# Fitting a minibinder to a tryptophan and its neighbors on a phosphohydrolase

A tryptophan stands out on the helical surface of this target, a metal dependent phosphohydrolase from an unclassified Hyphomicrobium. Beside it runs a patch of aliphatic side chains, bordered by polar and charged ones. A 71-residue minibinder was mutated against this site, and each variant was compared with the running best. All structures and effects described here came from structure prediction, and binding was never measured.

Target sequence: MIVIANSKVETARMFAQQKHGSRLRNLDGVPTISHLENVVEILKDYGYSEPDVLAAAYLHDCLEETETSLQHLVVRFGDHIAELVFWLTDSFDGNRITKALRSAWRLSRAPWEAKLIELADIVENCTRLRSLDLSFAHNYLDDKRQVLRLMAEREGPMLMHSALFQKAVAVTDMAEK

Starting binder sequence: MLTEEEKLAEALEDIREFLKIVKSFMKYVGDDEEDRRKIKEFLREFVREKLSPQVPEEEVEEYIEMYLKQL

Computed backbone of the complex, before any changes:
């Protein structure tokens, strides 16, 4: 009998599910694993199906929110995936504006794959924020708009014209009506 | 292999790029004194992190003051 090995992406999903467990997100009370699955589905829907990108998307909160170390990711998933997760990790405590500034710097240096994952993360998060307290959602959306603006200025027309980038802009620019 | 001179040049280039983002955020926050203070604190910490391996501490402080004056 041949045992079919899990794909790299399925292995990353199972790892993330194990590390996050039944944890709920502070943002909206949805299980963390459900958020990660939605981010991966957004990437696929927009045509980004490279296994390293999808695997890193499943893992992108592991360094920040679990006991997982960077070395653990390197051993388990290799240098490239671990690097993408590292770029996506926000390990800085701080106020709203400092976090936005650090995010903008991180993204300005990040490889294009990490930028794609961040865009999908923005789309997923902002799509879900509509039912939350208006003042919190307003600040979050404003901060993400600034990050997207700086990203567009530094990346030029190719990123600005991608459907995923345009969707991220649309969900952050949406007027409360 | 990077020389000491090349490592310093790389650090200074990173700071120059970061400063562009800082200037954009200073415009974004306008005259909000708390946010401006936090941005300046972050710039100070960023410069220190990048330059401490490359130059003596008193030179790091000189660089910090120079960059803060551009804001």
């Amino acid at each position: 009998m041949i045992v079919i090995a899990n794909s790299k992406v399925e292995t990353a999903r199972m790892f993330a599910q194990q590390k996050h467990g039944s944890r709920l997100r502070n943002l909206d009370g949805v299980p963390t694993i459900s958020h990660l699955e939605n981010v991966v589905e957004i990437l696929k829907d927009y045509g980004y199906s490279e296994p390293d990108v999808l695997a890193a998307a499943y893992l992108h909160d592991c360094l920040e929110e679990t006991e997982t170390s960077l070395q653990h990711l390197v051993v388990r998933f290799g240098d490239h995936i671990a690097e993408l997760v590292f770029w996506l990790t926000d390990s800085f405590d701080g106020n709203r504006i400092t976090k936005a500034l650090r995010s903008a710097w991180r993204l300005s240096r990040a490889p294009w794959e990490a930028k794609l994952i961040e865009l999908a993360d923005i789309v997923e998060n902002c799509t879900r924020l509509r039912s939350l307290d208006l003042s919190f959602a307003h600040n979050y959306l404003d901060d993400k708009r600034q990050v997207l603006r700086l990203m567009a200025e530094r990346e030029g027309p190719m990123l600005m014209h991608s459907a995923l980038f345009q969707k991220a802009v649309a969900v952050t620019d949406m007027a409360e009506k | 292999m990077l020389t000491e001179e090349e490592k310093l040049a790389e650090a200074l280039e990173d700071i120059r790029e970061f400063l562009k983002i800082v200037k954009s955020f200073m415009k974004y926050v306008g005259d909000d004194e708390e946010d401006r203070r936090k941005i300046k604190e972050f710039l100070r910490e960023f410069v220190r992190e990048k330059l401490s391996p490359q130059v003596p501490e008193e030179e790091v402080e000189e660089y910090i003051e120079m960059y803060l004056k551009q804001l």

The tryptophan was the target's W105, and the patch comprised I97, A100, L101, A104 and L150. In the starting model, the binder's helix 1 laid F18, I21, F25 and Y28 along this surface, while its D14 and E17 formed salt bridges with the target's R109 and R154. Helix 2 contributed D35, K38, I39, F42 and F46.

## The polar edge of helix 1 and the face of helix 2

S24->L, in helix 1, was disfavored by the calculation. The serine had hydrogen bonded to the target's Q146 and R149, whereas leucine, which has no hydroxyl, rested against the target's L150. The new nonpolar contact apparently did not make up for the lost hydrogen bonds.

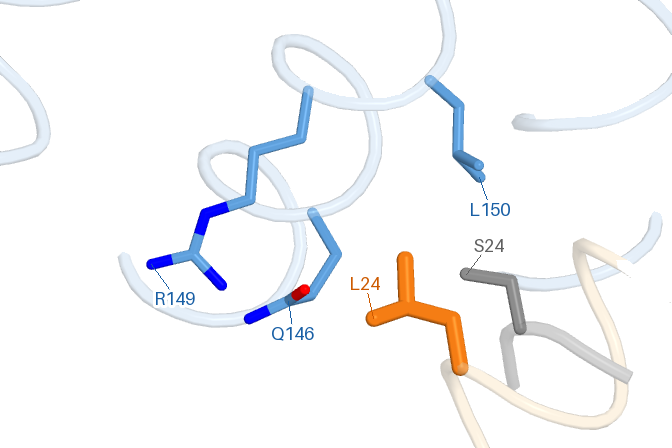
S24->L is shown with the old side chain in gray, the new one in orange and the target's Q146, R149 and L150 in blue. Dashes in these pictures mark polar contacts in a single prediction; a bond that most other predictions lack is treated as absent in the text.

The calculation strongly disfavored F46->I in helix 2. Phenylalanine had lain against the target's W105, but isoleucine found no lasting partner. The binder's E17 also lost touch with W105, and its I21 with the target's A104. A shorter, branched side chain probably could not replace a ring at this spot.

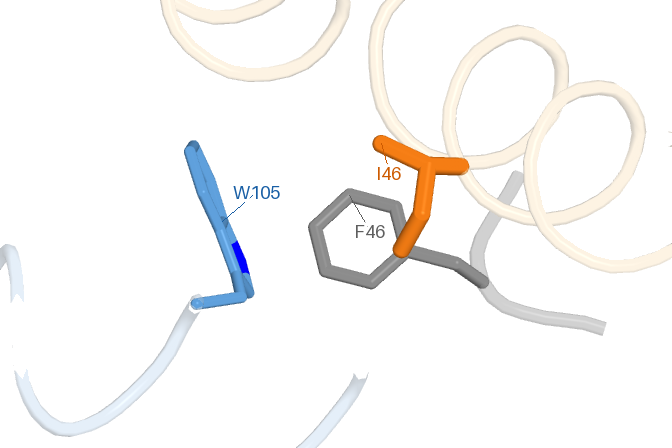
F46->I is shown beside the target's W105.

D35->P, also in helix 2, was disfavored. The aspartate had leaned on the target's I97, which proline only grazed. Proline restricts the backbone and lacks an amide hydrogen, so it may have disturbed the helix as well as thinning this contact.

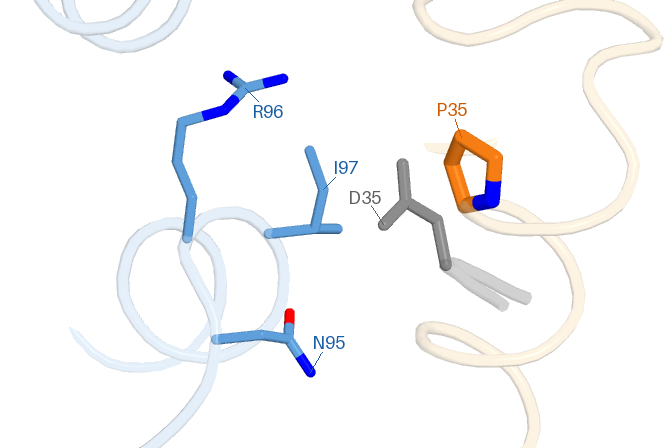
D35->P is shown with the target's N95, R96 and I97.

Another mutation at position 46, F46->L, was heavily disfavored. Leucine did keep the contact with the target's W105, although the binder's Y28 came away from the target's Q146. Taken with the isoleucine variant, this suggested that reaching the tryptophan was not enough, and that the broad aromatic face of phenylalanine mattered.

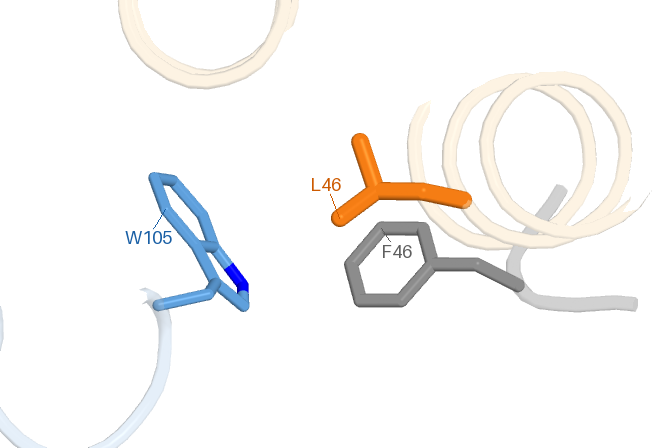
F46->L is shown next to the target's W105.

With I39->L in helix 2, the calculation again strongly disfavored the variant. Both side chains touched the target's I97 and L101, while elsewhere the binder's I21 lost A104 and its F25 lost I97. These shifts hardly explained so large an effect. Isoleucine and leucine have the same size but branch at different carbons, so the site may have been sensitive to shape.

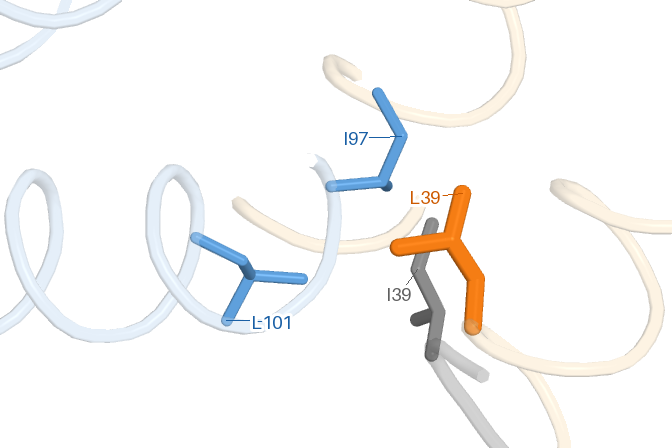
I39->L is shown with the target's I97 and L101.

## Along helix 1 and across the aliphatic patch

I21->L was neither favored nor disfavored. Leucine retained the isoleucine's contacts with the target's L101, A104 and W105 and extended to L150, while the binder's F25 and Y28 both parted from the target's I97. The gain and the losses may have roughly canceled, and the starting design remained the running best.

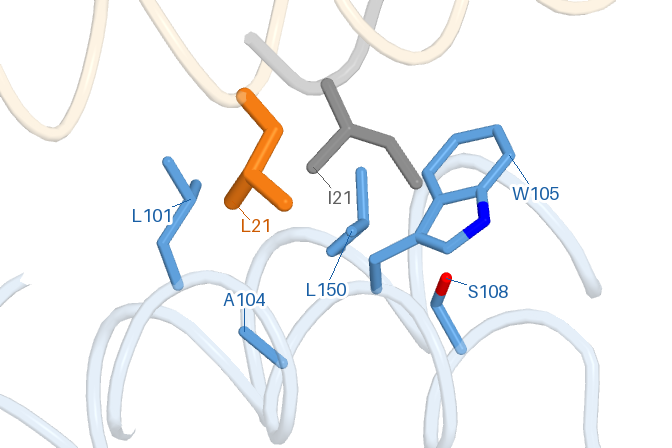
I21->L is shown among the target's L101, A104, W105, S108 and L150.

The calculation favored K27->E, which was carried forward in the new running best. Neither lysine nor glutamate at this helix 1 position made a persistent contact with the target, but their neighbors shifted. The binder's S24 now touched the target's L150, and its Y28 gained hydrogen bonds to the backbone of D142 and D143. The charge reversal may have acted indirectly, by changing how the helix sat.

The binder's F25 also lost the target's I97 here, as it had in several disfavored variants. That loss alone was therefore a poor guide to the outcome.

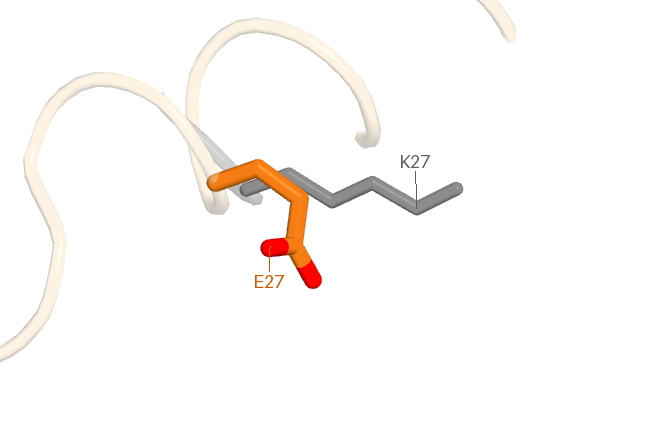
K27->E is shown with no target residue near enough to be drawn.

F25->W, in helix 1, was strongly disfavored. Phenylalanine had nestled among the target's A100, L101, A104, Q146 and L150. Tryptophan gave up A104 and L150 and met D143 instead, and the binder's Y28 lost its hydrogen bond to the backbone of D142. The larger ring seemed to fit poorly, trading nonpolar partners for an acidic one.

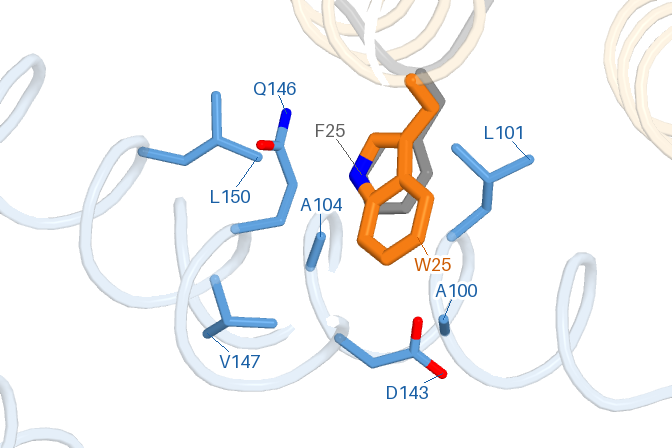
F25->W is shown with target residues including A100, L101, A104, D143, Q146 and L150.

S24->L, now made alongside E27, was disfavored by a wide margin. Here serine had already touched the target's L150, so leucine gained no partner while giving up the hydrogen bonds to Q146 and R149. The binder's Y28 swapped its bond to the backbone of D142 for one to R96, and its F25 and I39 lost L150 and L101, respectively. The bulkier residue appeared to unsettle the surrounding interface.

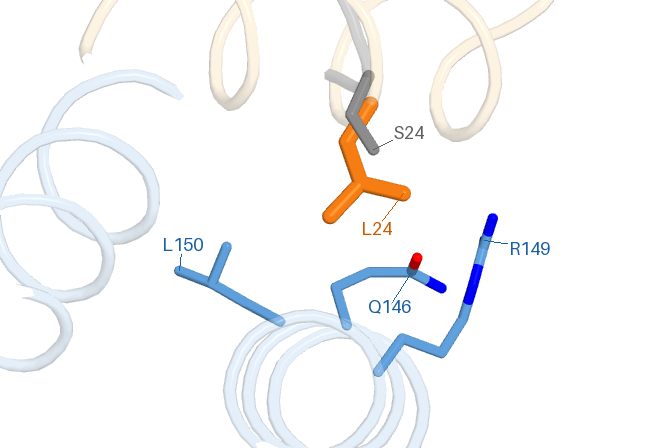
S24->L in the E27 background is shown with the target's Q146, R149 and L150.

The calculation weighed heavily against F18->W in helix 1. The original ring had sat against the target's L101 and W105. The tryptophan variant could not be placed reliably on the target, so no new contacts could be read from it. Crowding by the larger ring was a plausible but unconfirmed cause.

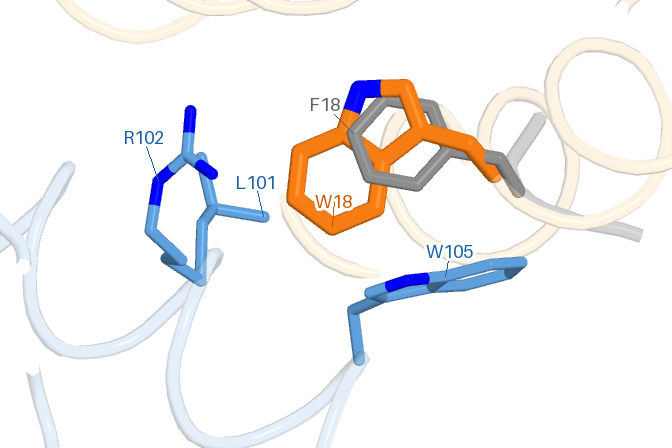
F18->W is shown near the target's L101, R102 and W105.

F25->Y was disfavored too. Tyrosine kept the target's A100, L101, A104 and Q146 and picked up I97, but lost L150. The binder's S24 let go of Q146 and L150, and its Y28 lost the bond to the backbone of D143. Both replacements for F25 had thus enlarged the ring, lost L150 and disturbed nearby hydrogen bonds, suggesting a space best matched to phenylalanine.

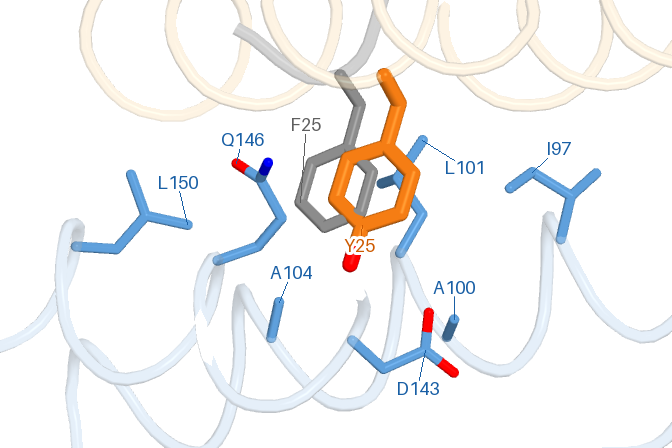
F25->Y is shown with target residues including I97, A100, L101, A104, Q146 and L150.

When I21->L was repeated with E27 present, the calculation disfavored it. As before, leucine added the target's L150 to L101, A104 and W105. This time the binder's S24 and F25 both lost L150, and S24 also lost its hydrogen bond to R149, though F25 regained I97. Leucine may have reached L150 at its neighbors' expense, showing how a neutral mutation could become costly in a new background.

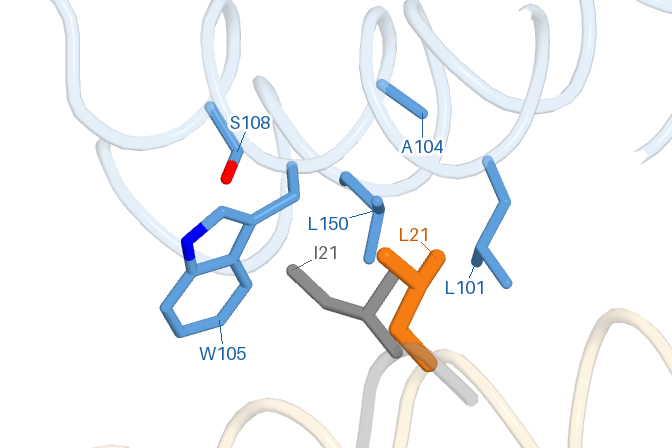
I21->L in the E27 background is shown with the target's L101, A104, W105, S108 and L150.

## Around the rim of the site

K38->Q, in helix 2, was favored by the calculation and joined E27 in the running best. Glutamine lay against the target's loop residue N95, just as lysine had, so the contacts did not explain the gain. One possibility was that a neutral amide suited a region containing the target's R96 and R102 better than a positive charge did.

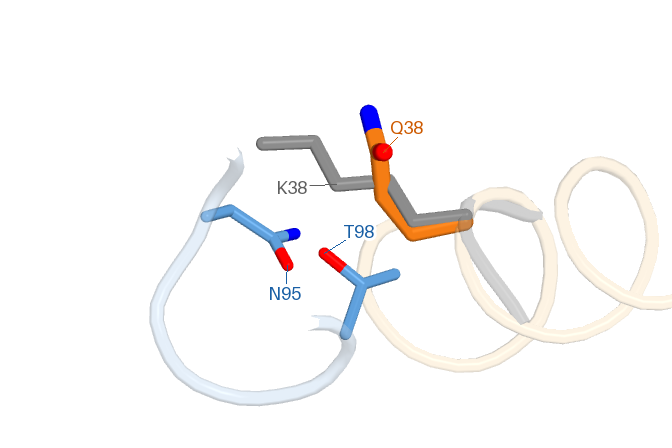
K38->Q is shown with the target's N95 and T98.

Y28->S, in helix 1, came out disfavored. Tyrosine had lain against the target's D142 and Q146 and hydrogen bonded to D143 and to the backbone of both aspartates. Serine merely brushed D142 and Q146. The binder's F18 and I21 also lost the target's L101, despite some new contacts with I97 and L150. A hydroxyl evidently needed the reach and surface of the ring to be useful here.

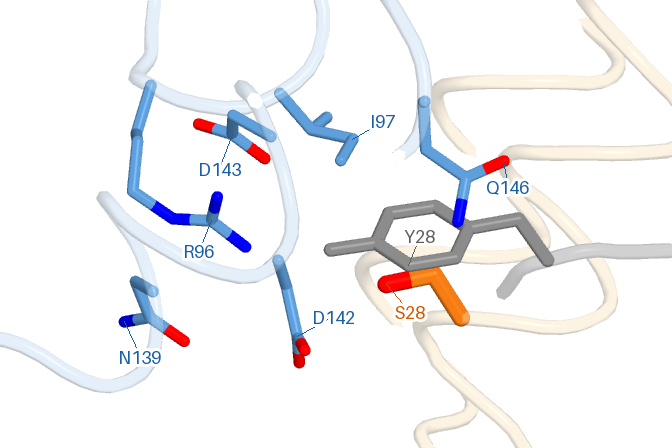
Y28->S is shown with target residues including N139, D142, D143 and Q146.

In the running best containing E27 and Q38, S24->L was again strongly disfavored. Serine had hydrogen bonded to the target's Q146 through both side chain and backbone, and had touched L150. Leucine only skimmed R149, L150 and E153, while the binder's Y28 lost its bonds to the backbone of D142 and D143. In every background, leucine had removed the link to Q146, pointing to a need for a small polar residue.

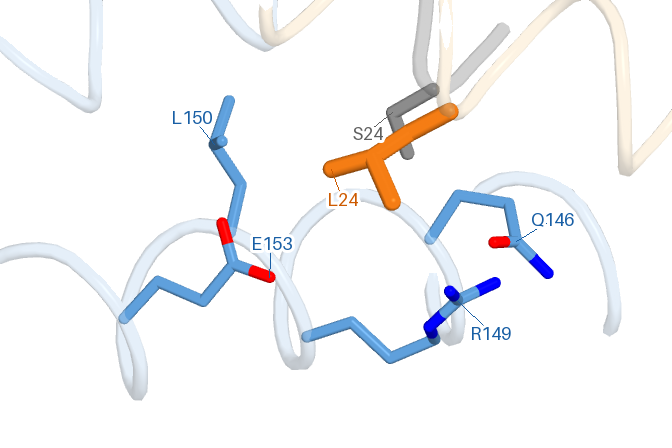
S24->L in the E27 and Q38 background is shown with the target's Q146, R149, L150 and E153.

The calculation was essentially indifferent to F42->A in helix 2, and the mutation was not kept. The ring had covered the target's L101 and R102, whereas alanine touched T98. The binder's V22 replaced its I39 against L101, and its E49 formed a salt bridge with R102. These new contacts may have compensated for the missing ring.

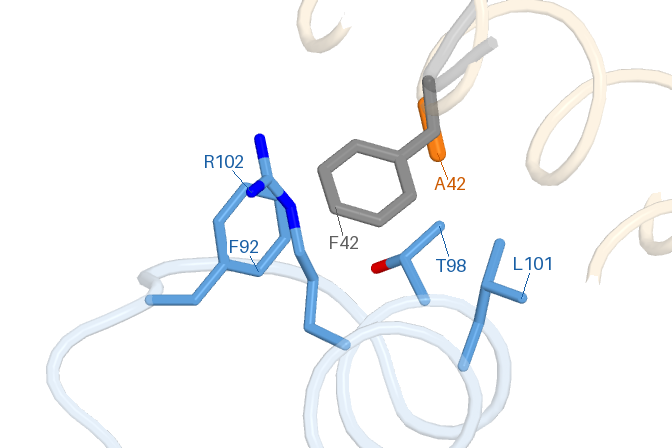
F42->A is shown with the target's F92, T98, L101 and R102.

D14->F, in helix 1, was neither favored nor disfavored, leaving the running best unchanged. The aspartate's salt bridge with the target's R109 gave way to a ring lying against W105 and R109, and the binder's I21 exchanged A104 for L150. Arginine can pair with a carboxylate or stack on an aromatic ring, and the two arrangements seemed about equally acceptable.

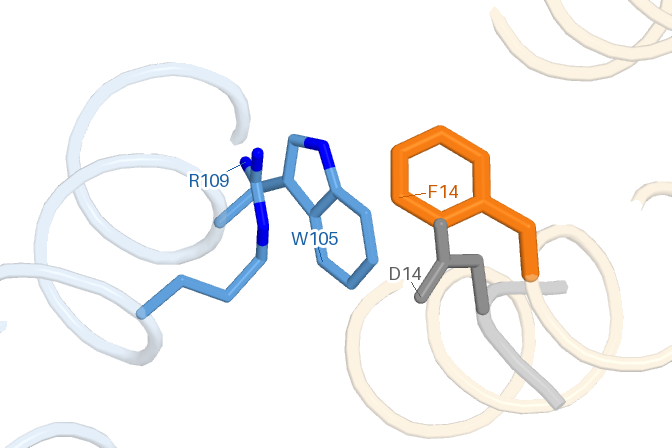
D14->F is shown with the target's W105 and R109.

## What the target wanted from a binder

The best design overall carried K27->E and K38->Q. The calculation strongly favored it over the starting design and modelled its interface with confidence.

Final binder sequence: MLTEEEKLAEALEDIREFLKIVKSFMEYVGDDEEDRRQIKEFLREFVREKLSPQVPEEEVEEYIEMYLKQL

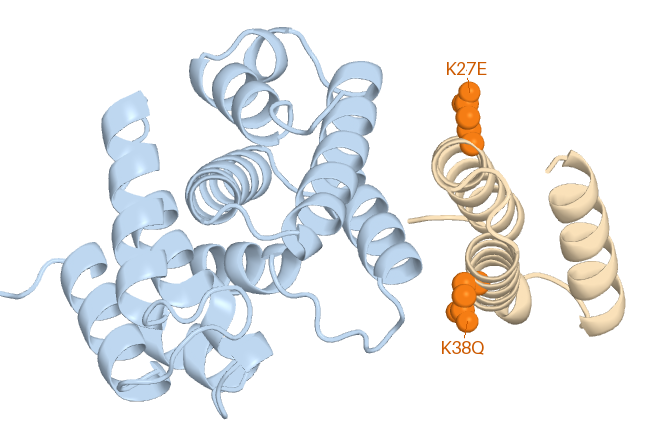
The final complex is shown with the target in pale blue, the binder in pale orange and the mutated side chains as orange spheres.

The predictions favored a closely fitted hydrophobic center. On the binder, that meant phenylalanine at 18 and 46 against the target's W105, phenylalanine at 25 among A100, L101, A104 and L150, and isoleucine at 21 and 39 along the aliphatic patch. At the polar edge, they favored a small hydrogen bonding residue, S24, facing the target's Q146, and a long aromatic one, Y28, reaching D142 and D143.

The gains came at the periphery, where the binder's lysines at 27 and 38 gave way to glutamate and glutamine. Positions 14 and 42 each tolerated a very different side chain, while the salt bridge from the binder's E17 to the target's R154 persisted untested. The predictions argued against larger rings at 18 or 25, aliphatic replacements at 46, leucine at 24 or 39 (and at 21 once E27 was present), a short side chain at 28, and proline at 35.